Designing a minibinder against a Sphingobium phosphatase

The target is the low molecular weight protein-tyrosine-phosphatase from Sphingobium.

Target sequence: MLISSRDRILFVCRGNFCRSPMAEGSFRNEMRRKGLVANCDSAGTNTRIWGEEPDARAQWVAQRNFADISGQMSRSVCRSDFTRFTLILAMDRSNIADLQDIAPPEATARICLLLDVTPRLKGVEIRDPFGGTIDDFSKAWRLIEEGTQHLAREFGAAAGF

Starting binder: MSREELQDFAHTLRRVAGRMLRRGLADSPEFKRLMEEAEEAVEEADAESLARMMEAIGKLPGEERRELLRLMAKYARRRAQ

Co-folded model of the target and the binder:
Amino acid sequence: MLISSRDRILFVCRGNFCRSPMAEGSFRNEMRRKGLVANCDSAGTNTRIWGEEPDARAQWVAQRNFADISGQMSRSVCRSDFTRFTLILAMDRSNIADLQDIAPPEATARICLLLDVTPRLKGVEIRDPFGGTIDDFSKAWRLIEEGTQHLAREFGAAAGF
Amino acid sequence: MSREELQDFAHTLRRVAGRMLRRGLADSPEFKRLMEEAEEAVEEADAESLARMMEAIGKLPGEERRELLRLMAKYARRRAQ
């Protein structure tokens, strides 16, 4: 998959409560380590209330990995997101299906799984940890990091030229 | 203000307004009208939608307006870091 330094990235899960907040935080952290500005956001395909902070367990796992996501606020995916962002990265295939149902005819964003950007993990989903334990959140974080680290490397390589 | 900046403003406003509603920090008719304007603006951010949002903010009861603006500034600072 081609990643450009001009890409604007939206991380999407179901609620914008657990996975996509961690993905946004992880990516911002990886970009910061490289001295790069992250042009990204996160959203949910079925977010009931805008303005919720991330799940406390997601916050804990992110904090342990030096990413402060406590200031994030939940929101739903909007039709304008499909032109505002160039790349929409979903956590699982149900997210992709929902995005395809929401996408307007003028959509220009590419839609795929977060881990599709990582050749070794193409097609791998990141399960919703909501009903699980802190270990499930940690497992989700590690997979998210695989994707966001690869993204940040691609941005760094593009900026080097 | 660029189109991208207007879109970011509308999304931030809608997020912060949602937080205030969830926390019981707003319940005025004026606040409900602001919510409607923000919902429309996230899809159609332009100069007219900005003007309507700013007018709606100006009509808020003082406490709701002060809290809204405080949270918007806080959110903006966090994202800039």
């Amino acid at each position: 998959m081609l990643i450009s330094s001009r890409d604007r990235i939206l991380f999407v899960c179901r609620g914008n409560f657990c996975r996509s907040p961690m993905a946004e935080g992880s990516f911002r952290n990886e970009m910061r380590r490289k001295g790069l500005v992250a042009n990204c956001d996160s959203a949910g395909t079925n977010t009931r209330i805008w303005g919720e902070e991330p799940d406390a367990r997601a916050q804990w796992v992110a904090q342990r990995n030096f990413a402060d996501i406590s200031g994030q606020m939940s929101r739903s995916v909007c039709r304008s997101d499909f032109t505002r962002f160039t790349l929409i990265l979903a956590m699982d295939r149900s997210n992709i299906a929902d995005l395809q149902d929401i996408a307007p005819p003028e959509a220009t964003a590419r839609i795929c799984l977060l881990l599709d950007v990582t050749p070794r993990l193409k097609g791998v989903e990141i399960r919703d940890p909501f009903g699980g334990t802190i270990d499930d959140f940690s497992k989700a974080w590690r997979l998210i990091e695989e994707g966001t680290q690869h993204l940040a490397r691609e941005f760094g390589a593009a900026a080097g030229f | 203000m660029s189109r991208e900046e207007l879109q970011d403003f509308a999304h931030t406003l809608r997020r912060v307004a949602g937080r205030m509603l969830r926390r019981g920090l707003a319940d005025s008719p004026e606040f409900k009208r602001l919510m409607e304007e923000a919902e429309e603006a996230v899809e159609e951010a332009d100069a007219e939608s900005l003007a309507r949002m700013m007018e709606a903010i100006g009509k808020l009861p003082g406490e709701e307006r002060r809290e809204l603006l405080r949270l918007m500034a806080k959110y903006a600072r966090r994202r800039a870091q």

All structures here are computed, so every effect on binding is a prediction rather than a measurement.

Q: What does H11D do in the binder's first helix?

A: It brings a predicted loss. His11 rests against target Cys78 and Arg84 and hydrogen-bonds to the arginine. With aspartate, the binder has no reliable placement, perhaps because the shorter acid cannot replace the ring's packing.

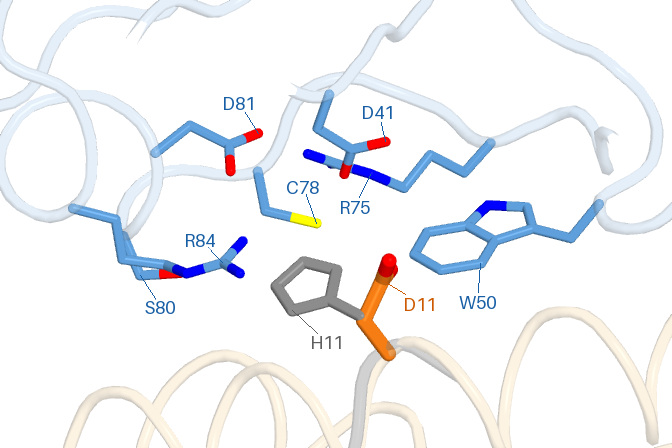
H11D laid onto the earlier pose near target Cys78 and Arg84, with the old side chain gray, the new one orange and target residues blue. Only one of the repeated predictions is pictured each time, with dashes for its possible hydrogen bonds; a bond that most other predictions lack is treated as absent in the text.

Q: How do Q7V and R19Y in helix 1 fare alongside R79K in helix 4?

A: Computed binding goes up sharply, and this variant becomes the current lead. Val7 touches target Arg84, as glutamine did. Tyr19 gives up arginine's hydrogen bonds to the target backbone at Gly51 and Gln72, but lies against Gly51, Glu53 and Met73, a loop surface that may suit a flat ring. Lys79 keeps the salt bridges to target Glu24 and Asp41, loses a hydrogen bond to the Cys40 backbone and gains a backbone hydrogen bond with Arg28. This variant alone cannot apportion the credit.

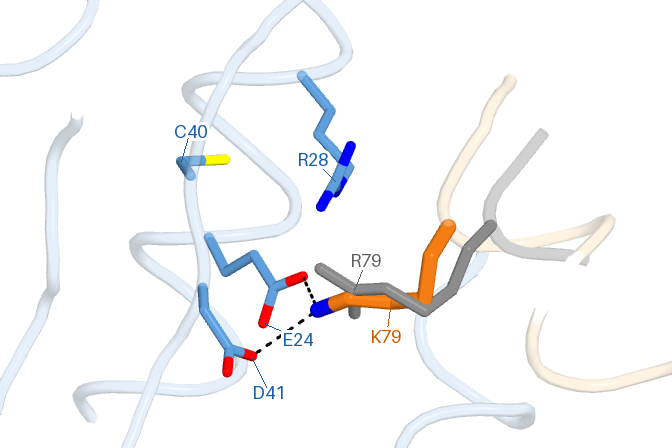
R79K beside target Glu24, Arg28, Cys40 and Asp41.

Q: What follows from D8Y, V16L and R22L, all in helix 1?

A: The variant is predicted to bind far worse than the current lead, and its position on the target is uncertain. Binder Asp8 and Arg22 form salt bridges with target Arg84 and Glu52, which neutral replacements cannot do. Leucine might also crowd target Met73 where Val16 fits. Any of these could be responsible.

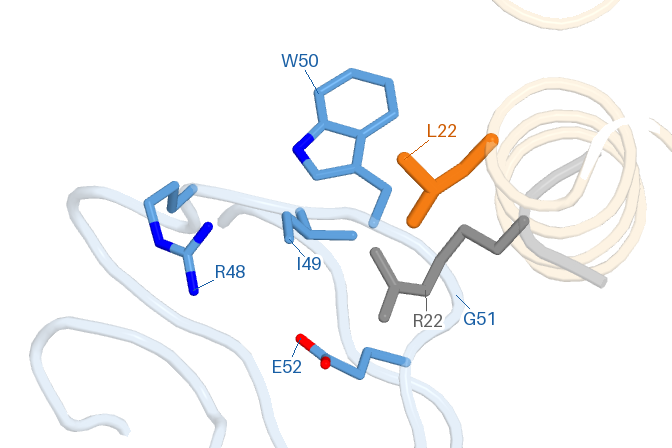
R22L beside target Arg48, Ile49 and Glu52.

Q: What about E4Q and R15I in helix 1, with R78Q in helix 4?

A: The result is a large predicted loss. Binder Arg15 pairs with Asp41 on a target strand and hydrogen-bonds to the backbone of Ser42 and Met73. Isoleucine still touches target Trp50, Met73 and Arg75 but cannot make those polar links, making it the likeliest cause, though it is not tested alone. Binder Gln4 gains contact with target Arg84, while Gln78 only grazes Gly71, where arginine rested.

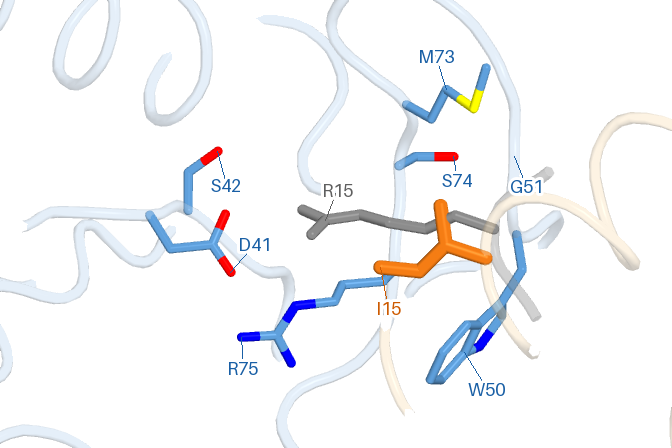
R15I among target Asp41, Ser42, Trp50, Met73 and Arg75.

Q: How does the binder respond to Y19E and R22I, plus E43I in helix 2?

A: Computed binding drops steeply, and no dependable complex emerges. Glu19 replaces a packed ring with negative charge near target Glu53, while Ile22 cannot pair with target Glu52. Both seem ill suited to this acidic loop. Binder Glu43, which hydrogen-bonds to the backbone of target Arg79, is also replaced, so the blame cannot be assigned.

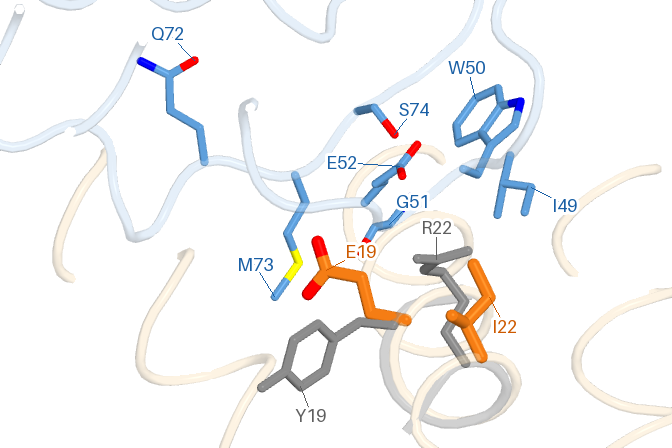
R22I and Y19E laid onto the earlier pose near target Ile49, Gly51, Glu52 and Met73.

Q: What is the effect of E39Q in helix 2?

A: It is predicted to bind worse. Binder Glu39 has no consistent target partner, and glutamine merely brushes Trp50. Binder Val42 loses contact with that tryptophan, yet His11 gains hydrogen bonds to target Ser80 and Arg84. These mixed shifts do not clearly explain the result.

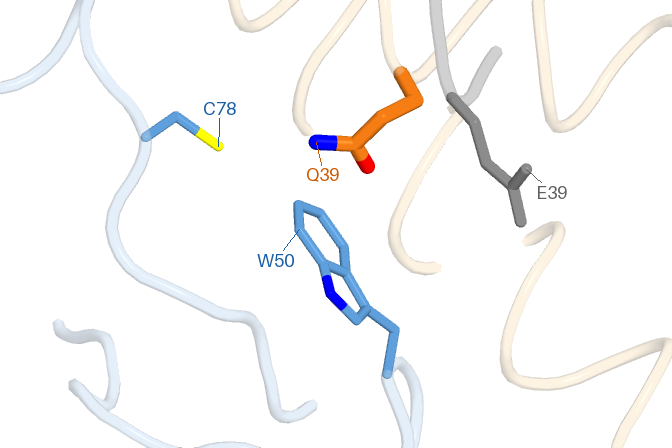
E39Q near target Trp50 and Cys78.

Q: How do V7E, E43L and R78N work together?

A: They give a large predicted loss, with no trustworthy docking. In the current lead, binder Val7 touches target Arg84, Glu43 meets Cys78 and the Arg79 backbone, and Arg78 lies on Gly71. Glu7 could in principle pair with the target arginine, but leucine has no side-chain hydrogen bonding and asparagine has less reach. Their separate effects are unknown.

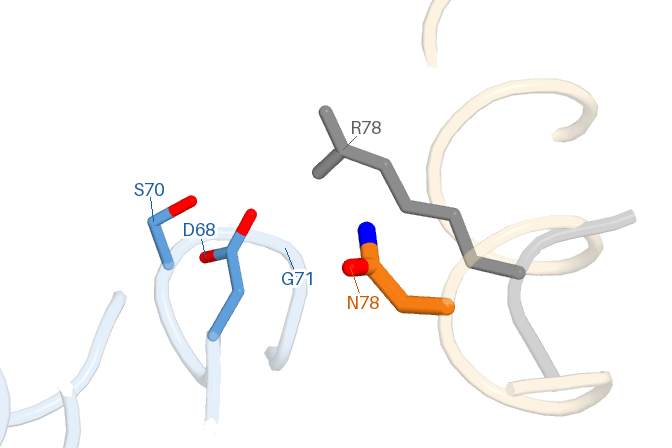
R78N near target Asp68, Ser70 and Gly71.

Q: What happens with Y19D alone?

A: Computed binding falls a long way, and the binder's placement becomes unclear. Aspartate removes the ring that covers target Gly51, Glu53 and Met73, and puts an acid by an acidic loop. Lost packing and repulsion probably both matter.

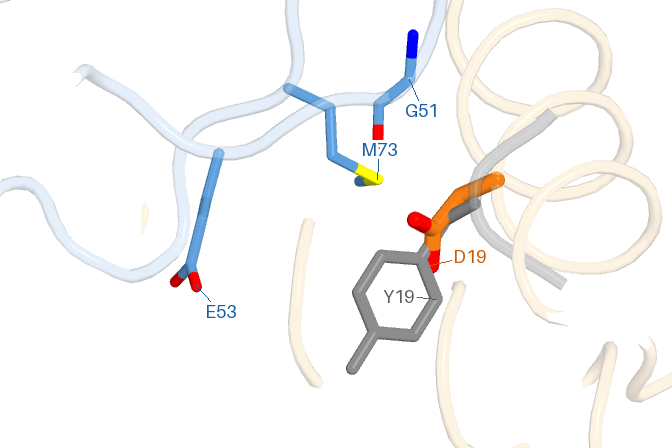
Y19D beside target Gly51, Glu53 and Met73.

Q: How does H11R fare?

A: The variant is predicted to bind much worse and finds no convincing position. Binder His11 sits against target Cys78, with Arg75 and Arg84 nearby, where a long positive side chain may be crowded or repelled. Since aspartate also gives a predicted loss, histidine's size and shape may matter more than either charge.

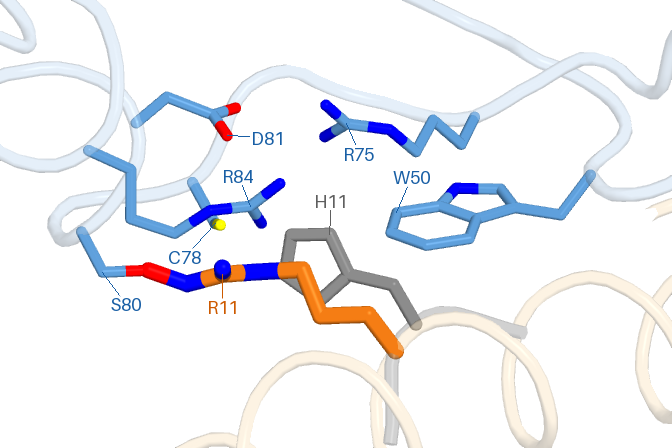
H11R near target Arg75, Cys78 and Arg84.

Q: What does G18A do in helix 1?

A: It causes a large predicted loss. Binder Gly18 lightly touches target Trp50 and Gly51. Alanine's methyl group presses on Trp50, while binder Val42 loses its contact with that ring. Glycine probably leaves room for the tryptophan, so added contact need not help.

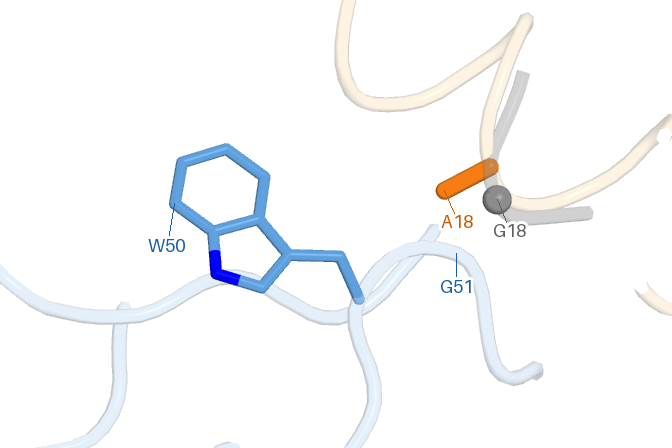
G18A beside target Trp50 and Gly51.

Q: What comes of D8S and R78Y, with Q81I at the binder's tail?

A: Computed binding goes down. Ser8 loses the salt bridge to target Arg84, although binder Glu4 takes up one. Tyr78 keeps contact with target Gly71 and adds packing and a hydrogen bond with Gln72, while Ile81 only skims Arg32. The missing Asp8 pairing may outweigh these additions, but no change is isolated.

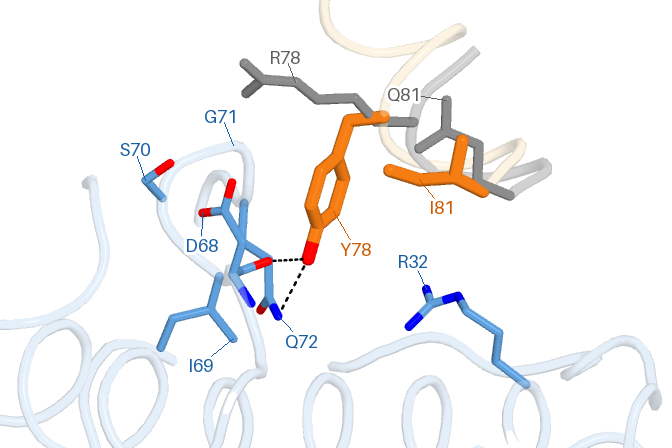
R78Y and Q81I near target Arg32, Gly71 and Gln72.

Q: What is the outcome of V16A?

A: It is predicted to bind far worse. Binder Val16 nestles against target Met73, which alanine scarcely reaches. A new hydrogen bond from binder Lys79 to the target's Cys40 backbone does not compensate, suggesting that nonpolar contact with the methionine is important.

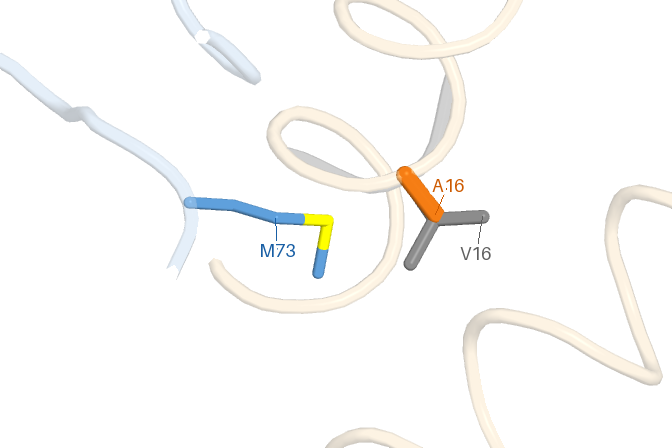
V16A beside target Met73.

Q: How does R14S affect the design?

A: There is a large predicted loss, and the complex is left unresolved. Binder Arg14 lies along target Trp50 without forming a salt bridge. Arginine's long chain and flat, charged tip suit an aromatic ring, and serine is probably too short to substitute.

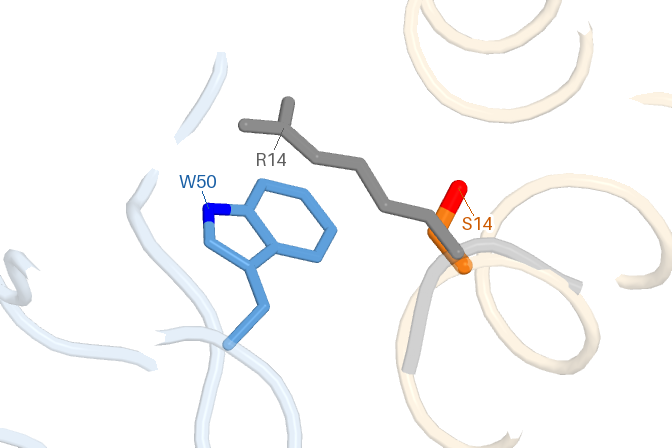
R14S beside target Trp50.

Q: And R14S combined with E43S and R78N?

A: Computed binding again goes far down, without a credible placement. The changes affect binder residues that touch target Trp50, Cys78, Arg79 and Gly71. R14S alone suffices for such a result, so little can be learned about its companions.

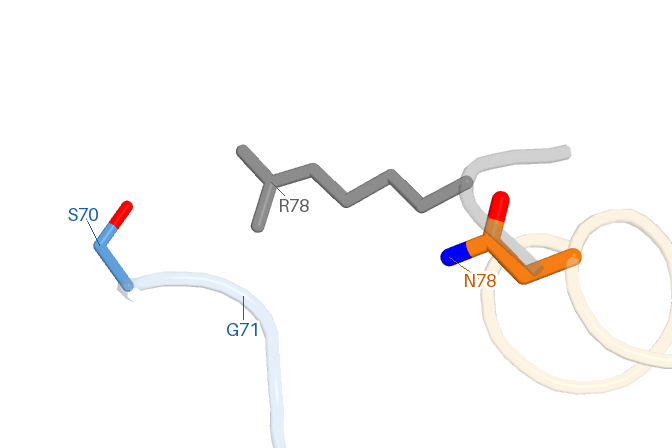
R78N laid onto the earlier pose near target Ser70 and Gly71.

Q: What does Y19R, which restores the starting residue, do?

A: The variant is predicted to bind worse than the current lead. Arg19 hydrogen-bonds to the target's Gly51 backbone and touches Met73, but lacks tyrosine's packing on Gly51 and Glu53. New hydrogen bonds from binder Arg22 to the same loop do not make up the difference. This suggests that Tyr19 supplies at least part of the earlier predicted gain.

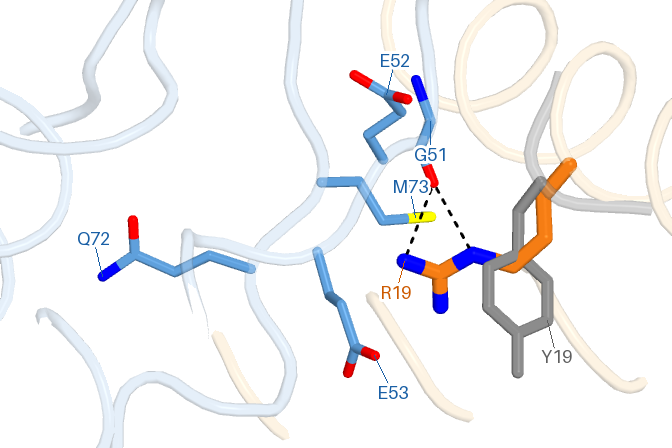
Y19R near target Gly51, Glu53 and Met73.

Q: How do V7Y, E43W and K79E turn out?

A: They bring a large predicted loss and no well-defined complex. Binder Lys79 pairs with target Glu24 and Asp41, so glutamate would replace attraction with repulsion. The bulky rings at binder positions 7 and 43 may also fit poorly by target Arg84 and Cys78. Charge reversal is a plausible cause, though unproven.

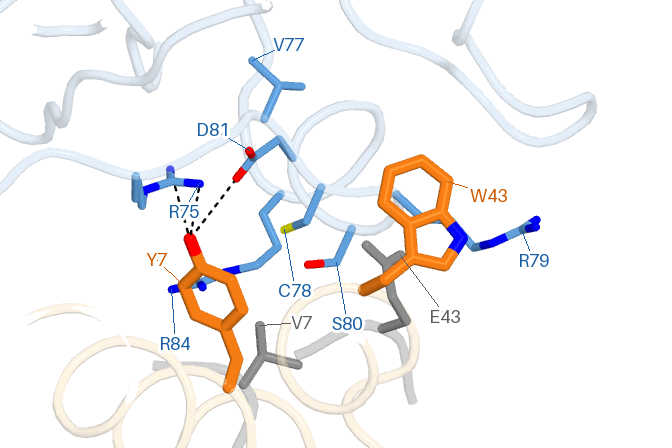
E43W and V7Y near target Cys78, Arg79 and Arg84.

Q: What happens with Y75F in helix 4?

A: Computed binding goes up, and the variant becomes the current lead. Either binder ring rests on target Met73, so removing the hydroxyl may spare a polar group an unfavorable burial. Binder Arg22 also no longer sits close to the like-charged target Arg48, but that happens in several losing variants too. The contacts leave the reason open.

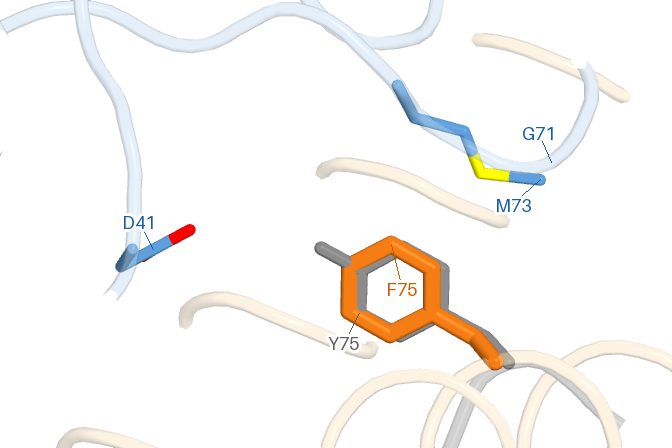
Y75F near target Asp41, Gly71 and Met73.

The best design overall carries Q7V, R19Y, Y75F and R79K. It is predicted to bind far better than the start, with a confidently modeled interface.

Final binder: MSREELVDFAHTLRRVAGYMLRRGLADSPEFKRLMEEAEEAVEEADAESLARMMEAIGKLPGEERRELLRLMAKFARRKAQ

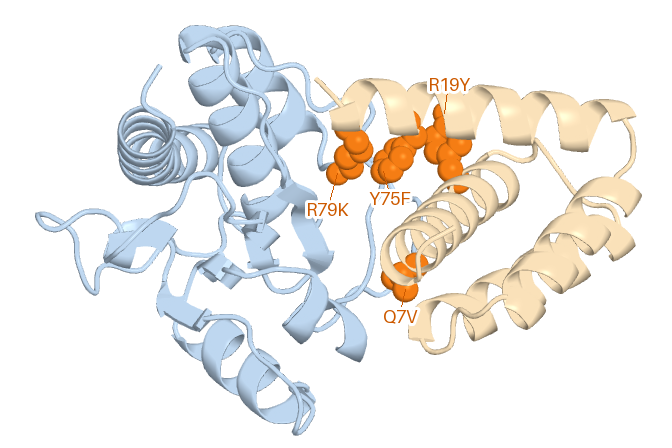
The final complex, with the target pale blue, the binder pale orange and side chains that differ from the start as orange spheres.

Q: What does this target want from a binder?

A: The predictions favor close packing around target Met73 and Trp50. At Met73, that means valine at binder position 16, tyrosine at 19 and phenylalanine at 75. At Trp50, it means a long arginine at binder position 14 and the space left by glycine at 18. Histidine at binder position 11, against target Cys78, is preferred to aspartate or arginine.

Around this core, the models favor complementary charges. Binder Arg15 and Lys79 pair with target Asp41, Lys79 also with Glu24, and Asp8 with Arg84. In the final model, binder Arg23 and Arg78 also pair with target Glu53 and Asp68, while Arg22 rests on Ile49 and Glu52. Support for these side chains is less direct, since none is changed alone.

The predictions argue against acids facing the target's acidic patches, shortening binder residues 14 or 16, enlarging Gly18, and neutralizing Glu39, even though it makes no steady contact.